Engineer: The target is an inorganic diphosphatase from Acidobacteriaceae: MKSLTDPTKLKPINKKDDLLQVIIETPAGSRNKFAYDPDQGIFALKKVLPAGMVFPYDFGFLPQTIAPDGDPLDVLLLMDEPAFPGCAVHARLIGVIEGEQLDGKKKIRNDRCRCCRSQSHVR

The starting nanobody, numbered sequentially, is: QVQLQESGGGLVQPGGSLRLSCAASGFTSSTQLLRWYRQAPGEEREFVAFILVVGGTTNYADSVKGRFTISRDNGKNTLYLQMNSLKPEDTAVYFCVADENNGRLSWGQGTQVTVSS

Predicted starting complex, target first:
């Protein structure tokens, strides 16, 4: 079976409603970290979080974008129910969450994650 | 509350160039995405390009890739659209748009671009 569409090449702005199109990688409540593997064209399990830890929100990416680390921009989604890896969600950008990565006490970079809210499209 | 004011529109021959400007005021730290849209008479508004305020990542509609360049001046809160190799199909009112922290879009009043055949 052929791959449908490379999700990183999907349009980041939906033509009909001007919302962002975010592709889910890891759903809220998951202890598994899933991510898109562009070399294989699939969503793959990258790691399992320590026992007792889960993703608190759905995480995904904005297609056709490149963050400083070379990957598409990370997006945190506020959703009523968790989605699944590869799910496309229409959402509004509502903020940015900044974080730090440390090596010992040394700050090694700032991480930024776009915070989006999914939008209901009933009718 | 973001206020947006476009300028730089006008009449140009096919193959010509224009640079649109959008002066923005009232930005908050949560204003994260700036866009250009356009609307031709009798048509729906069409996405043209966006730029992220932090990091500067850009994206373009297929119809303008390679011809248009979105940019901003970090020090002046000004958004630009450089339009090259203009075609009659580019004739439209061009709008500057900002995504606000509550998810609303703030729209400018628009500037007319006319590419005469």
């Amino acid at each position: 079976m052929k791959s449908l569409t490379d999700p990183t090449k999907l349009k980041p702005i939906n033509k009909k409603d001007d919302l962002l199109q975010v592709i889910i990688e890891t759903p809220a409540g998951s202890r598994n970290k899933f991510a898109y593997d562009p070399d294989q064209g699939i969503f793959a399990l990258k790691k399992v979080l320590p026992a007792g830890m889960v993703f608190p929100y759905d995480f995904g990416f904005l297609p056709q974008t490149i963050a400083p680390d070379g990957d598409p921009l990370d997006v945190l989604l506020l959703m009523d129910e968790p989605a699944f890896p590869g799910c496309a969600v229409h959402a509004r950008l509502i903020g940015v969450i900044e974080g730090e990565q440390l090596d010992g006490k040394k700050k090694i970079r700032n991480d930024r994650c776009r915070c989006c809210r999914s939008q209901s499209h009933v009718r | 509350q973001v206020q947006l004011q476009e300028s730089g529109g006008g009449l140009v021959q096919p193959g010509g160039s224009l640079r649109l400007s959008c002066a923005a005021s009232g930005f908050t730290s949560s204003t994260q995405l700036l866009r250009w849209y356009r609307q031709a008479p009798g048509e729906e508004r069409e996405f043209v390009a966006f730029i992220l305020v932090v990091g500067g990542t850009t994206n373009y509609a297929d119809s303008v890739k390679g011809r248009f360049t979105i940019s901003r001046d970090n020090g002046k809160n000004t958004l630009y659209l450089q339009m090259n190799s203009l075609k009659p199909e580019d004739t439209a009112v061009y709008f500057c748009v900002a995504d606000e922290n509550n998810g609303r879009l703030s729209w400018g009043q628009g500037t007319q671009v006319t590419v005469s055949s």

Analyst: Every structure here, and every gain or loss in binding, is a computational estimate, not a measurement.

Engineer: Which way does binding move with the nanobody mutations L33→E and G103→A?

Analyst: Sharply downward, by prediction. L33 in CDR1 grazes target L20 and L93, and G103 in CDR3 skims target R92 to I94. The variant cannot be placed reliably, perhaps because glutamate brings charge beside two leucines.

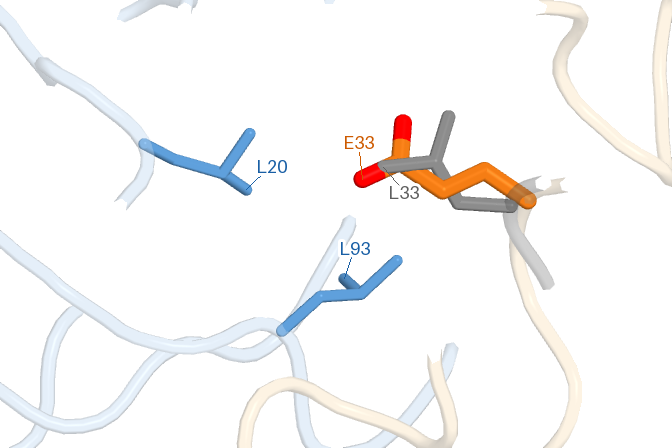
L33→E overlaid on the earlier pose near target L20 and L93, with the old side chain gray, the new orange and target residues blue. Each close-up shows one of several predicted models, with close polar atoms joined by dashes; the discussion ignores those that don't recur across predictions.

Engineer: Do F50→I and N102→E damage the interface?

Analyst: Yes, binding likely suffers badly. F50 in CDR2 rests against target P12 and I13, while N102's backbone hydrogen-bonds to target R92. No dependable pose emerges, and either mutation could be responsible.

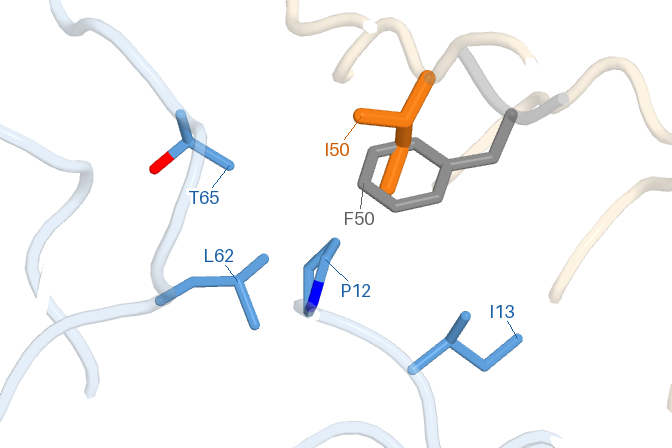
F50→I with target P12, I13, L62 and T65.

Engineer: What is your verdict on N59→S with N101→T?

Analyst: Favourable; predicted binding rises, and this becomes the template. In CDR2, N59 touches target P12 and hydrogen-bonds to Q64; the shorter serine bonds to Q64's backbone and meets T65. In CDR3, N101 only brushes target I94, whereas threonine makes a backbone hydrogen bond to R92. Either could supply the gain.

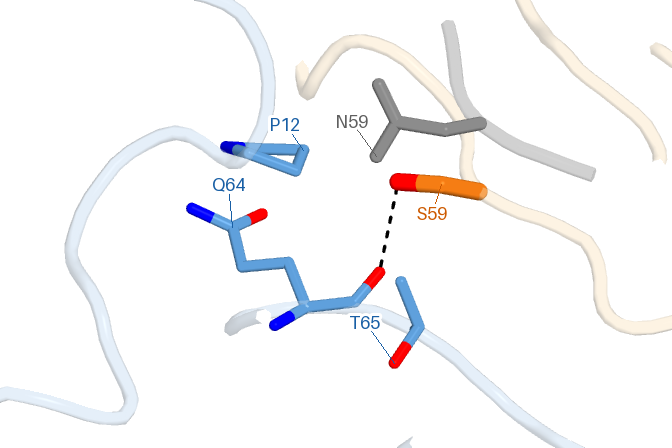
N59→S with target P12, Q64 and T65.

Engineer: Where does G55→R with L105→E land against the template?

Analyst: Far below it in the predictions, with no credible pose. G55 lies near target P68 and R114, and L105 leans on target D18. Both mutations could put like charges together.

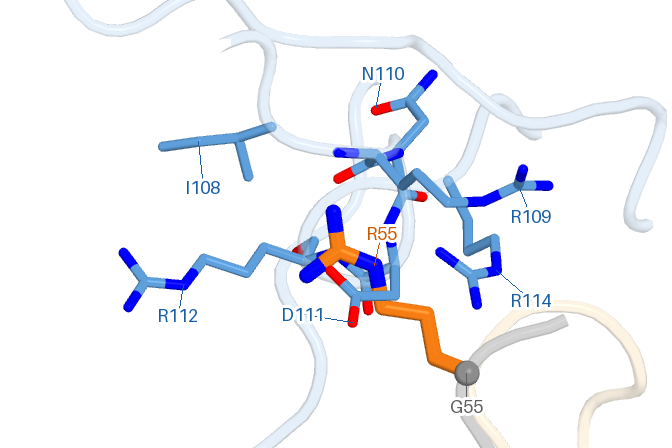
G55→R overlaid on the earlier pose near target R109, D111, R112 and R114.

Engineer: In which direction do R35→Y and N102→W take binding?

Analyst: Predicted binding deteriorates steeply. R35 hydrogen-bonds to the backbone of target D18, and N102 now just grazes target R92. The new pose is uncertain; tyrosine may not reproduce arginine's bond, or tryptophan may be too bulky.

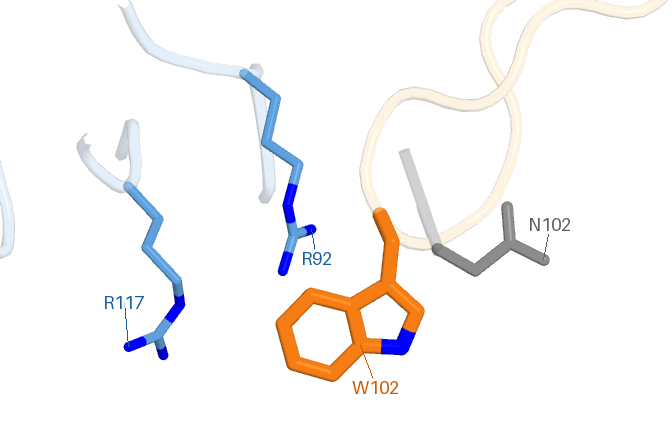
N102→W overlaid on the earlier pose near target R92 and R117.

Engineer: Does L33→I with S59→R hurt?

Analyst: Yes, likely severely, and no trustworthy pose remains. Isoleucine branches closer to the backbone beside target L20 and L93, while arginine may not fit where serine bonds to target Q64.

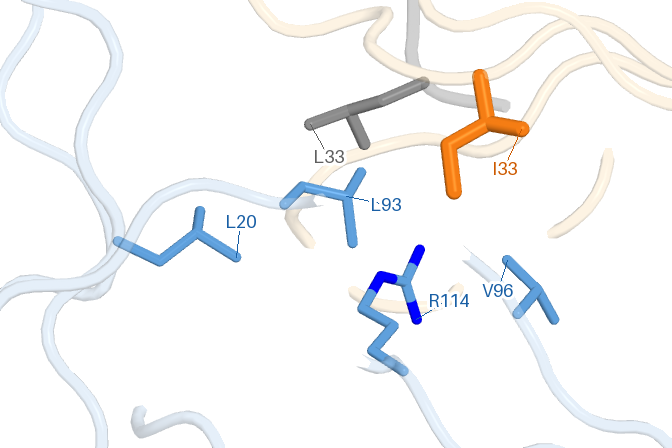
L33→I with target L20, L93, V96 and R114.

Engineer: How do you judge T57→Y with L105→N?

Analyst: Unfavourable; computed binding falls. T57 in CDR2 lies along target T65, I66 and A67. Tyrosine leaves T65 but reaches P72, L73 and D111, while asparagine gives up leucine's contact with target D18. Touching more residues doesn't guarantee a better fit.

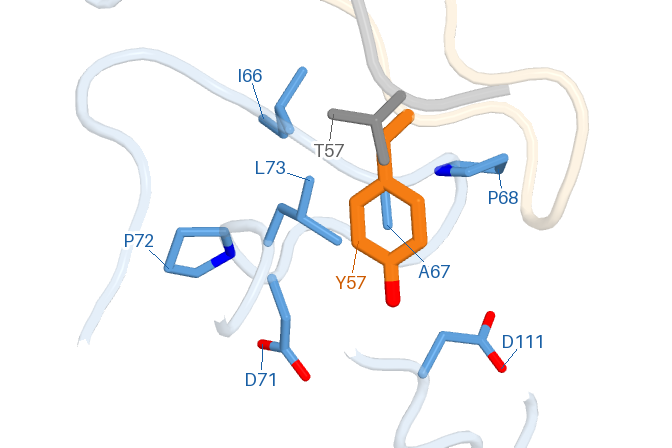
T57→Y with target I66, A67, P72, L73 and D111.

Engineer: Where does F50→I with G56→H stand?

Analyst: Far below the template, as modelled. F50 covers target P12, I13 and T65, but isoleucine merely brushes I13 and L20, suggesting the broad ring matters. Histidine loses glycine's faint contact with target P68.

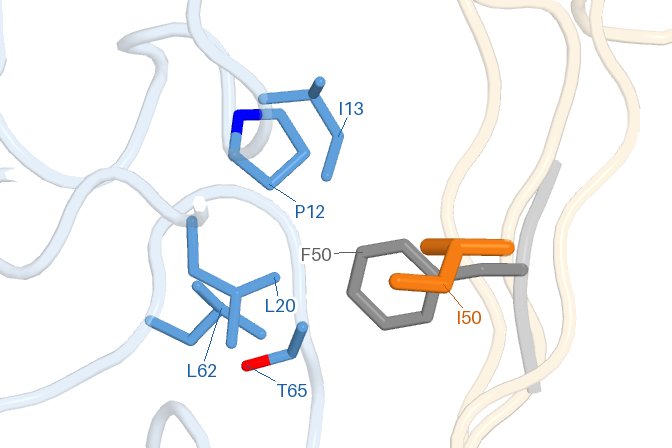
F50→I with target P12, I13, L20 and T65.

Engineer: Which way does binding go with R35→H and F50→N?

Analyst: Far downward, by prediction, without a reliable pose. Histidine may be too short for arginine's bond to target D18, and polar asparagine seems a poor cover for target P12 and I13.

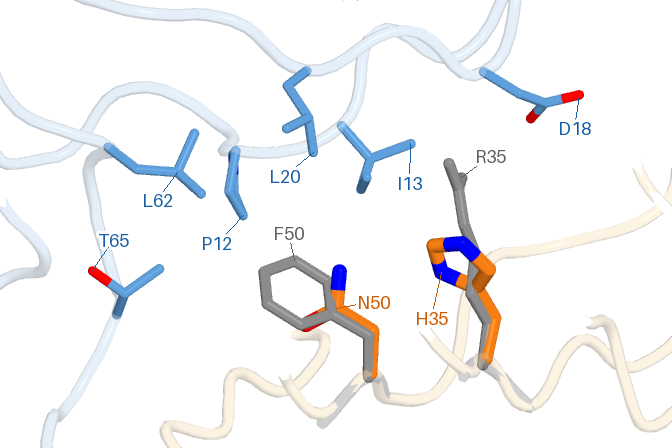
R35→H and F50→N overlaid on the earlier pose near target P12, I13 and D18.

Engineer: Are R35→S and L52→I harmful?

Analyst: Yes, binding likely drops heavily. Serine loses the hydrogen bond to target D18 and finds no lasting replacement. At CDR2 position 52, isoleucine keeps target R114 but trades L73 for L93. I suspect the lost arginine, though it isn't isolated.

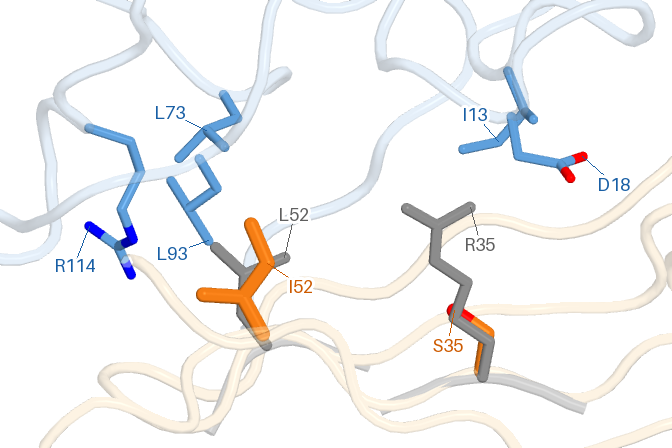
R35→S and L52→I with target D18, L73, L93 and R114.

Engineer: And your verdict on V54→I with S59→N?

Analyst: Unfavourable; expected binding declines. Isoleucine keeps the backbone hydrogen bond to target R114 and adds E98. Asparagine still bonds to target Q64 but swaps T65 for P12. Nanobody F50 and T57 also lose contacts with target T65 and I66, so serine may seat this region better.

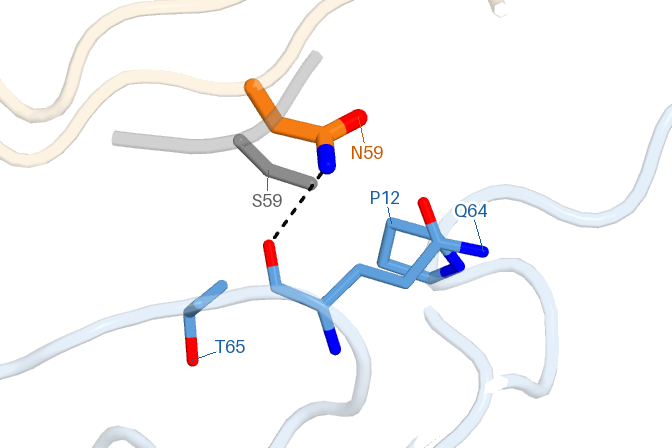
S59→N with target P12, Q64 and T65.

Engineer: Where does T57→I with E100→L land?

Analyst: Above the template in the predictions, so it takes over. Isoleucine keeps target T65 and A67 but drops I66, and CDR3 position 100 has no persistent target contact either way. The contacts don't explain the gain, though a more hydrophobic residue at 57 may suit that surface.

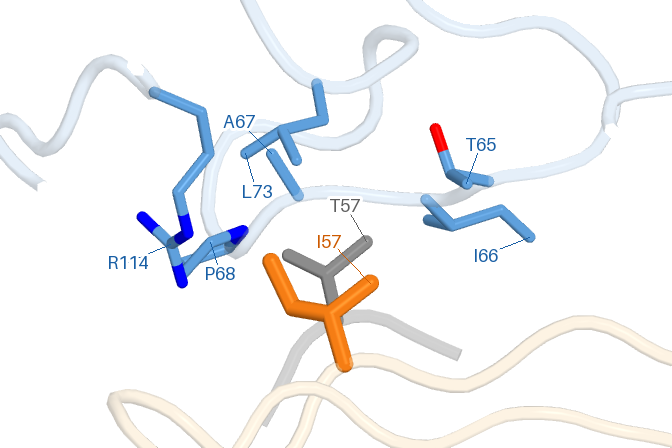
T57→I with target T65, I66, A67 and L73.

Engineer: What direction do T31→I and Q32→N give?

Analyst: Upward: predicted binding improves, and both join the template. CDR1 position 31 stays off the target. Q32 touches target L93; the shorter asparagine keeps that, adds G95 and hydrogen-bonds to I94's backbone. Nanobody L33 and L52 also gain contacts along the target's strands, although three hydrogen bonds elsewhere disappear. Asparagine is the plausible contributor, but isn't tested alone.

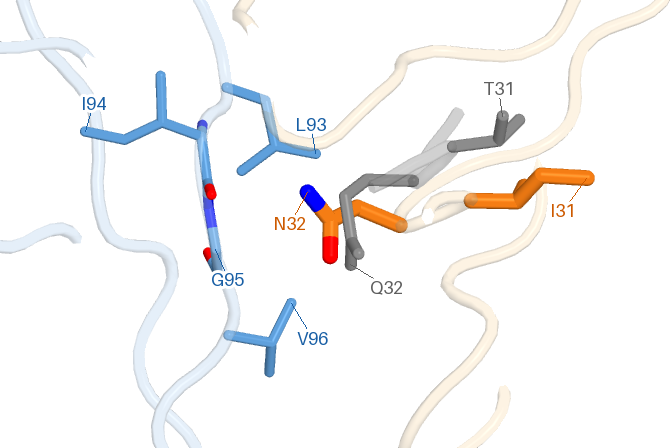
T31→I and Q32→N with target L93, I94, G95 and V96.

Engineer: Do L33→I and I57→V damage the interface?

Analyst: Yes, binding likely suffers greatly. I33 adds target L20 to L93, but neighbouring N32 loses target G95 and its bond to I94. The smaller V57 keeps target T65 and L73 but loses A67. Branching at 33 may unsettle CDR1.

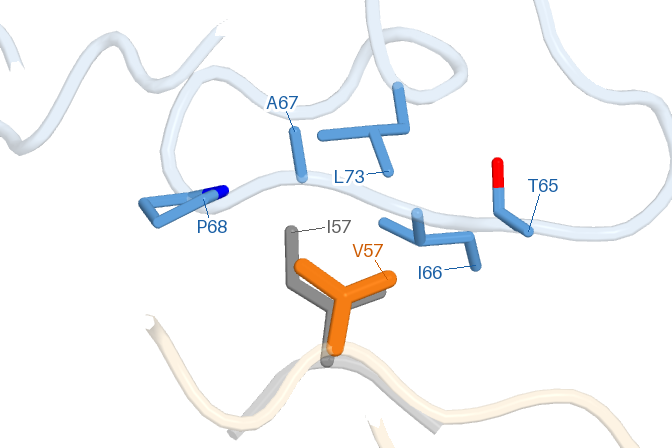
I57→V with target T65, A67 and L73.

Engineer: How do you rate N32→F with V54→I?

Analyst: Very unfavourable by prediction, with no convincing pose. Phenylalanine's ring cannot hydrogen-bond to target I94 as asparagine's amide can, and isoleucine may crowd valine's place against target V96 and E98.

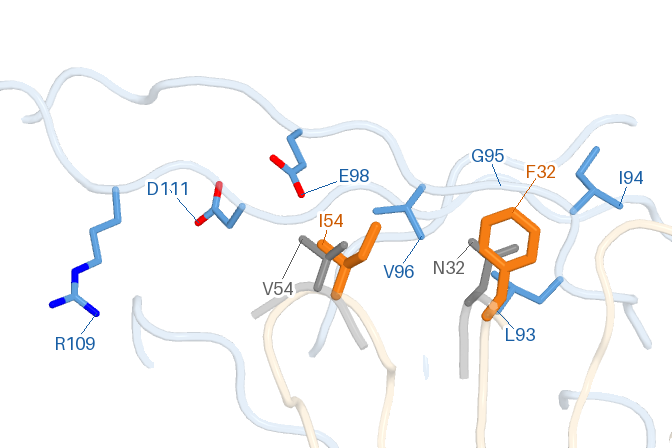
N32→F and V54→I with target L93, I94, G95, V96 and E98.

Engineer: Where does I57→L with S59→A fall?

Analyst: Below the template, as computed. Leucine keeps isoleucine's contacts with target T65, A67 and L73. Alanine lacks a hydroxyl and loses the bond to target Q64, making it the likelier cause.

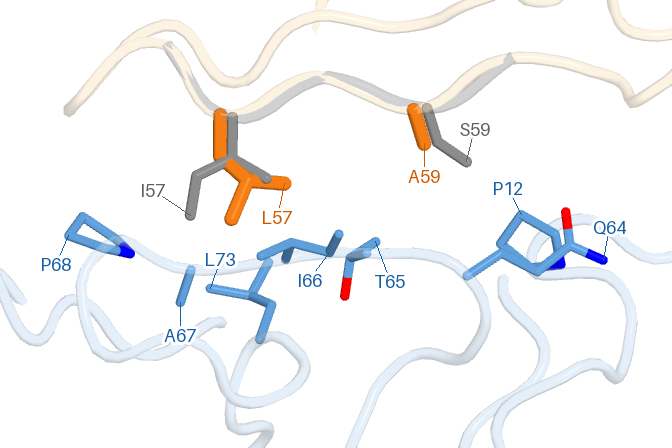
I57→L and S59→A with target Q64, T65, A67 and L73.

Engineer: Which way do R35→M and L52→R move binding?

Analyst: Modelled binding falls sharply, and the pose becomes unreliable. Methionine's side chain cannot donate a hydrogen bond to target D18, and arginine brings charge where leucine nestles against target V96 and C113.

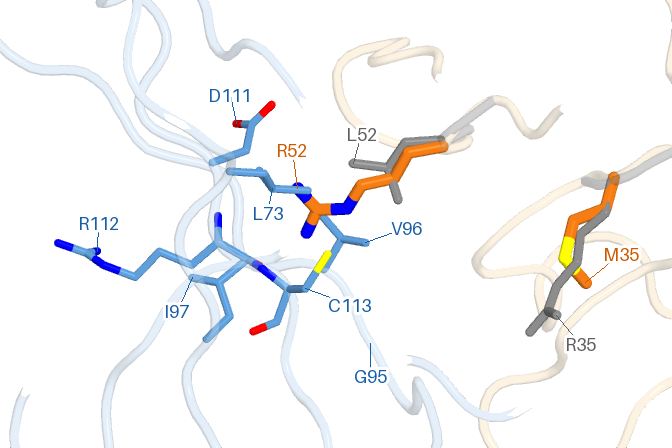
R35→M and L52→R overlaid on the earlier pose near target L73, V96 and C113.

Engineer: Does F50→Y with L105→Y do any harm?

Analyst: Yes, likely a great deal; the variant has no dependable placement. F50 fits against target P12, I13, L62 and T65, perhaps leaving no room for a hydroxyl. L105 only skims target D18, but a ring there could also interfere.

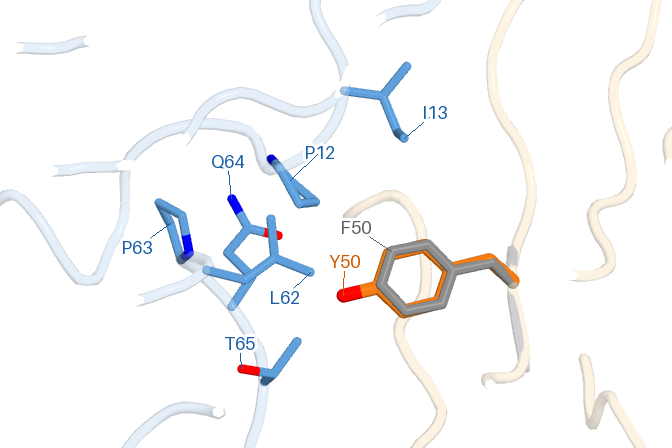
F50→Y overlaid on the earlier pose near target P12, I13, L62 and T65.

Engineer: Which design is best overall?

Analyst: The one carrying T31→I, Q32→N, T57→I, N59→S, E100→L and N101→T. It has a confidently modelled interface and is predicted to bind far better than the start.

Its sequence is: QVQLQESGGGLVQPGGSLRLSCAASGFTSSINLLRWYRQAPGEEREFVAFILVVGGITSYADSVKGRFTISRDNGKNTLYLQMNSLKPEDTAVYFCVADLTNGRLSWGQGTQVTVSS

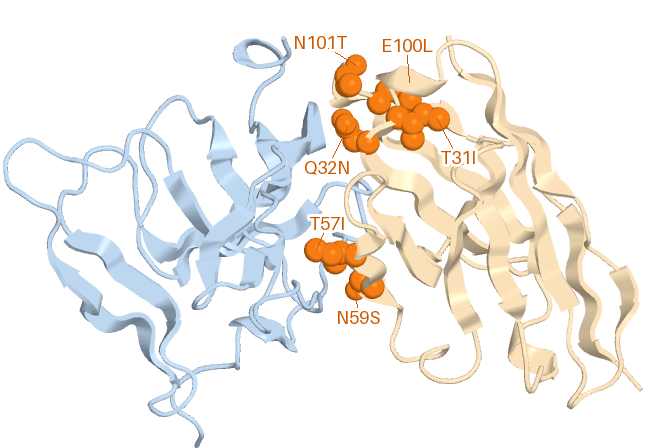
The final complex, with the target pale blue, the nanobody pale orange and side chains that differ from the start as orange spheres.

Engineer: What does this target want from a binder?

Analyst: The predictions favour hydrogen bonds to its backbone: nanobody N32 to target I94, R35 to D18 and S59 to Q64. Framework Y37 also bonds to target D18, and G103's backbone to target R92.

Around those, they favour well-fitted hydrophobic side chains: F50 over target P12, I13, L62 and T65, framework F47 on I13, L33 on L93, L52 and V54 around V96, and I57 along T65, A67 and L73.

They disfavour replacing R35, F50 or L33, putting charge on hydrophobic patches, and enlarging residues 32, 54 or 59. Because the mutations come in pairs, each single-position preference remains an inference.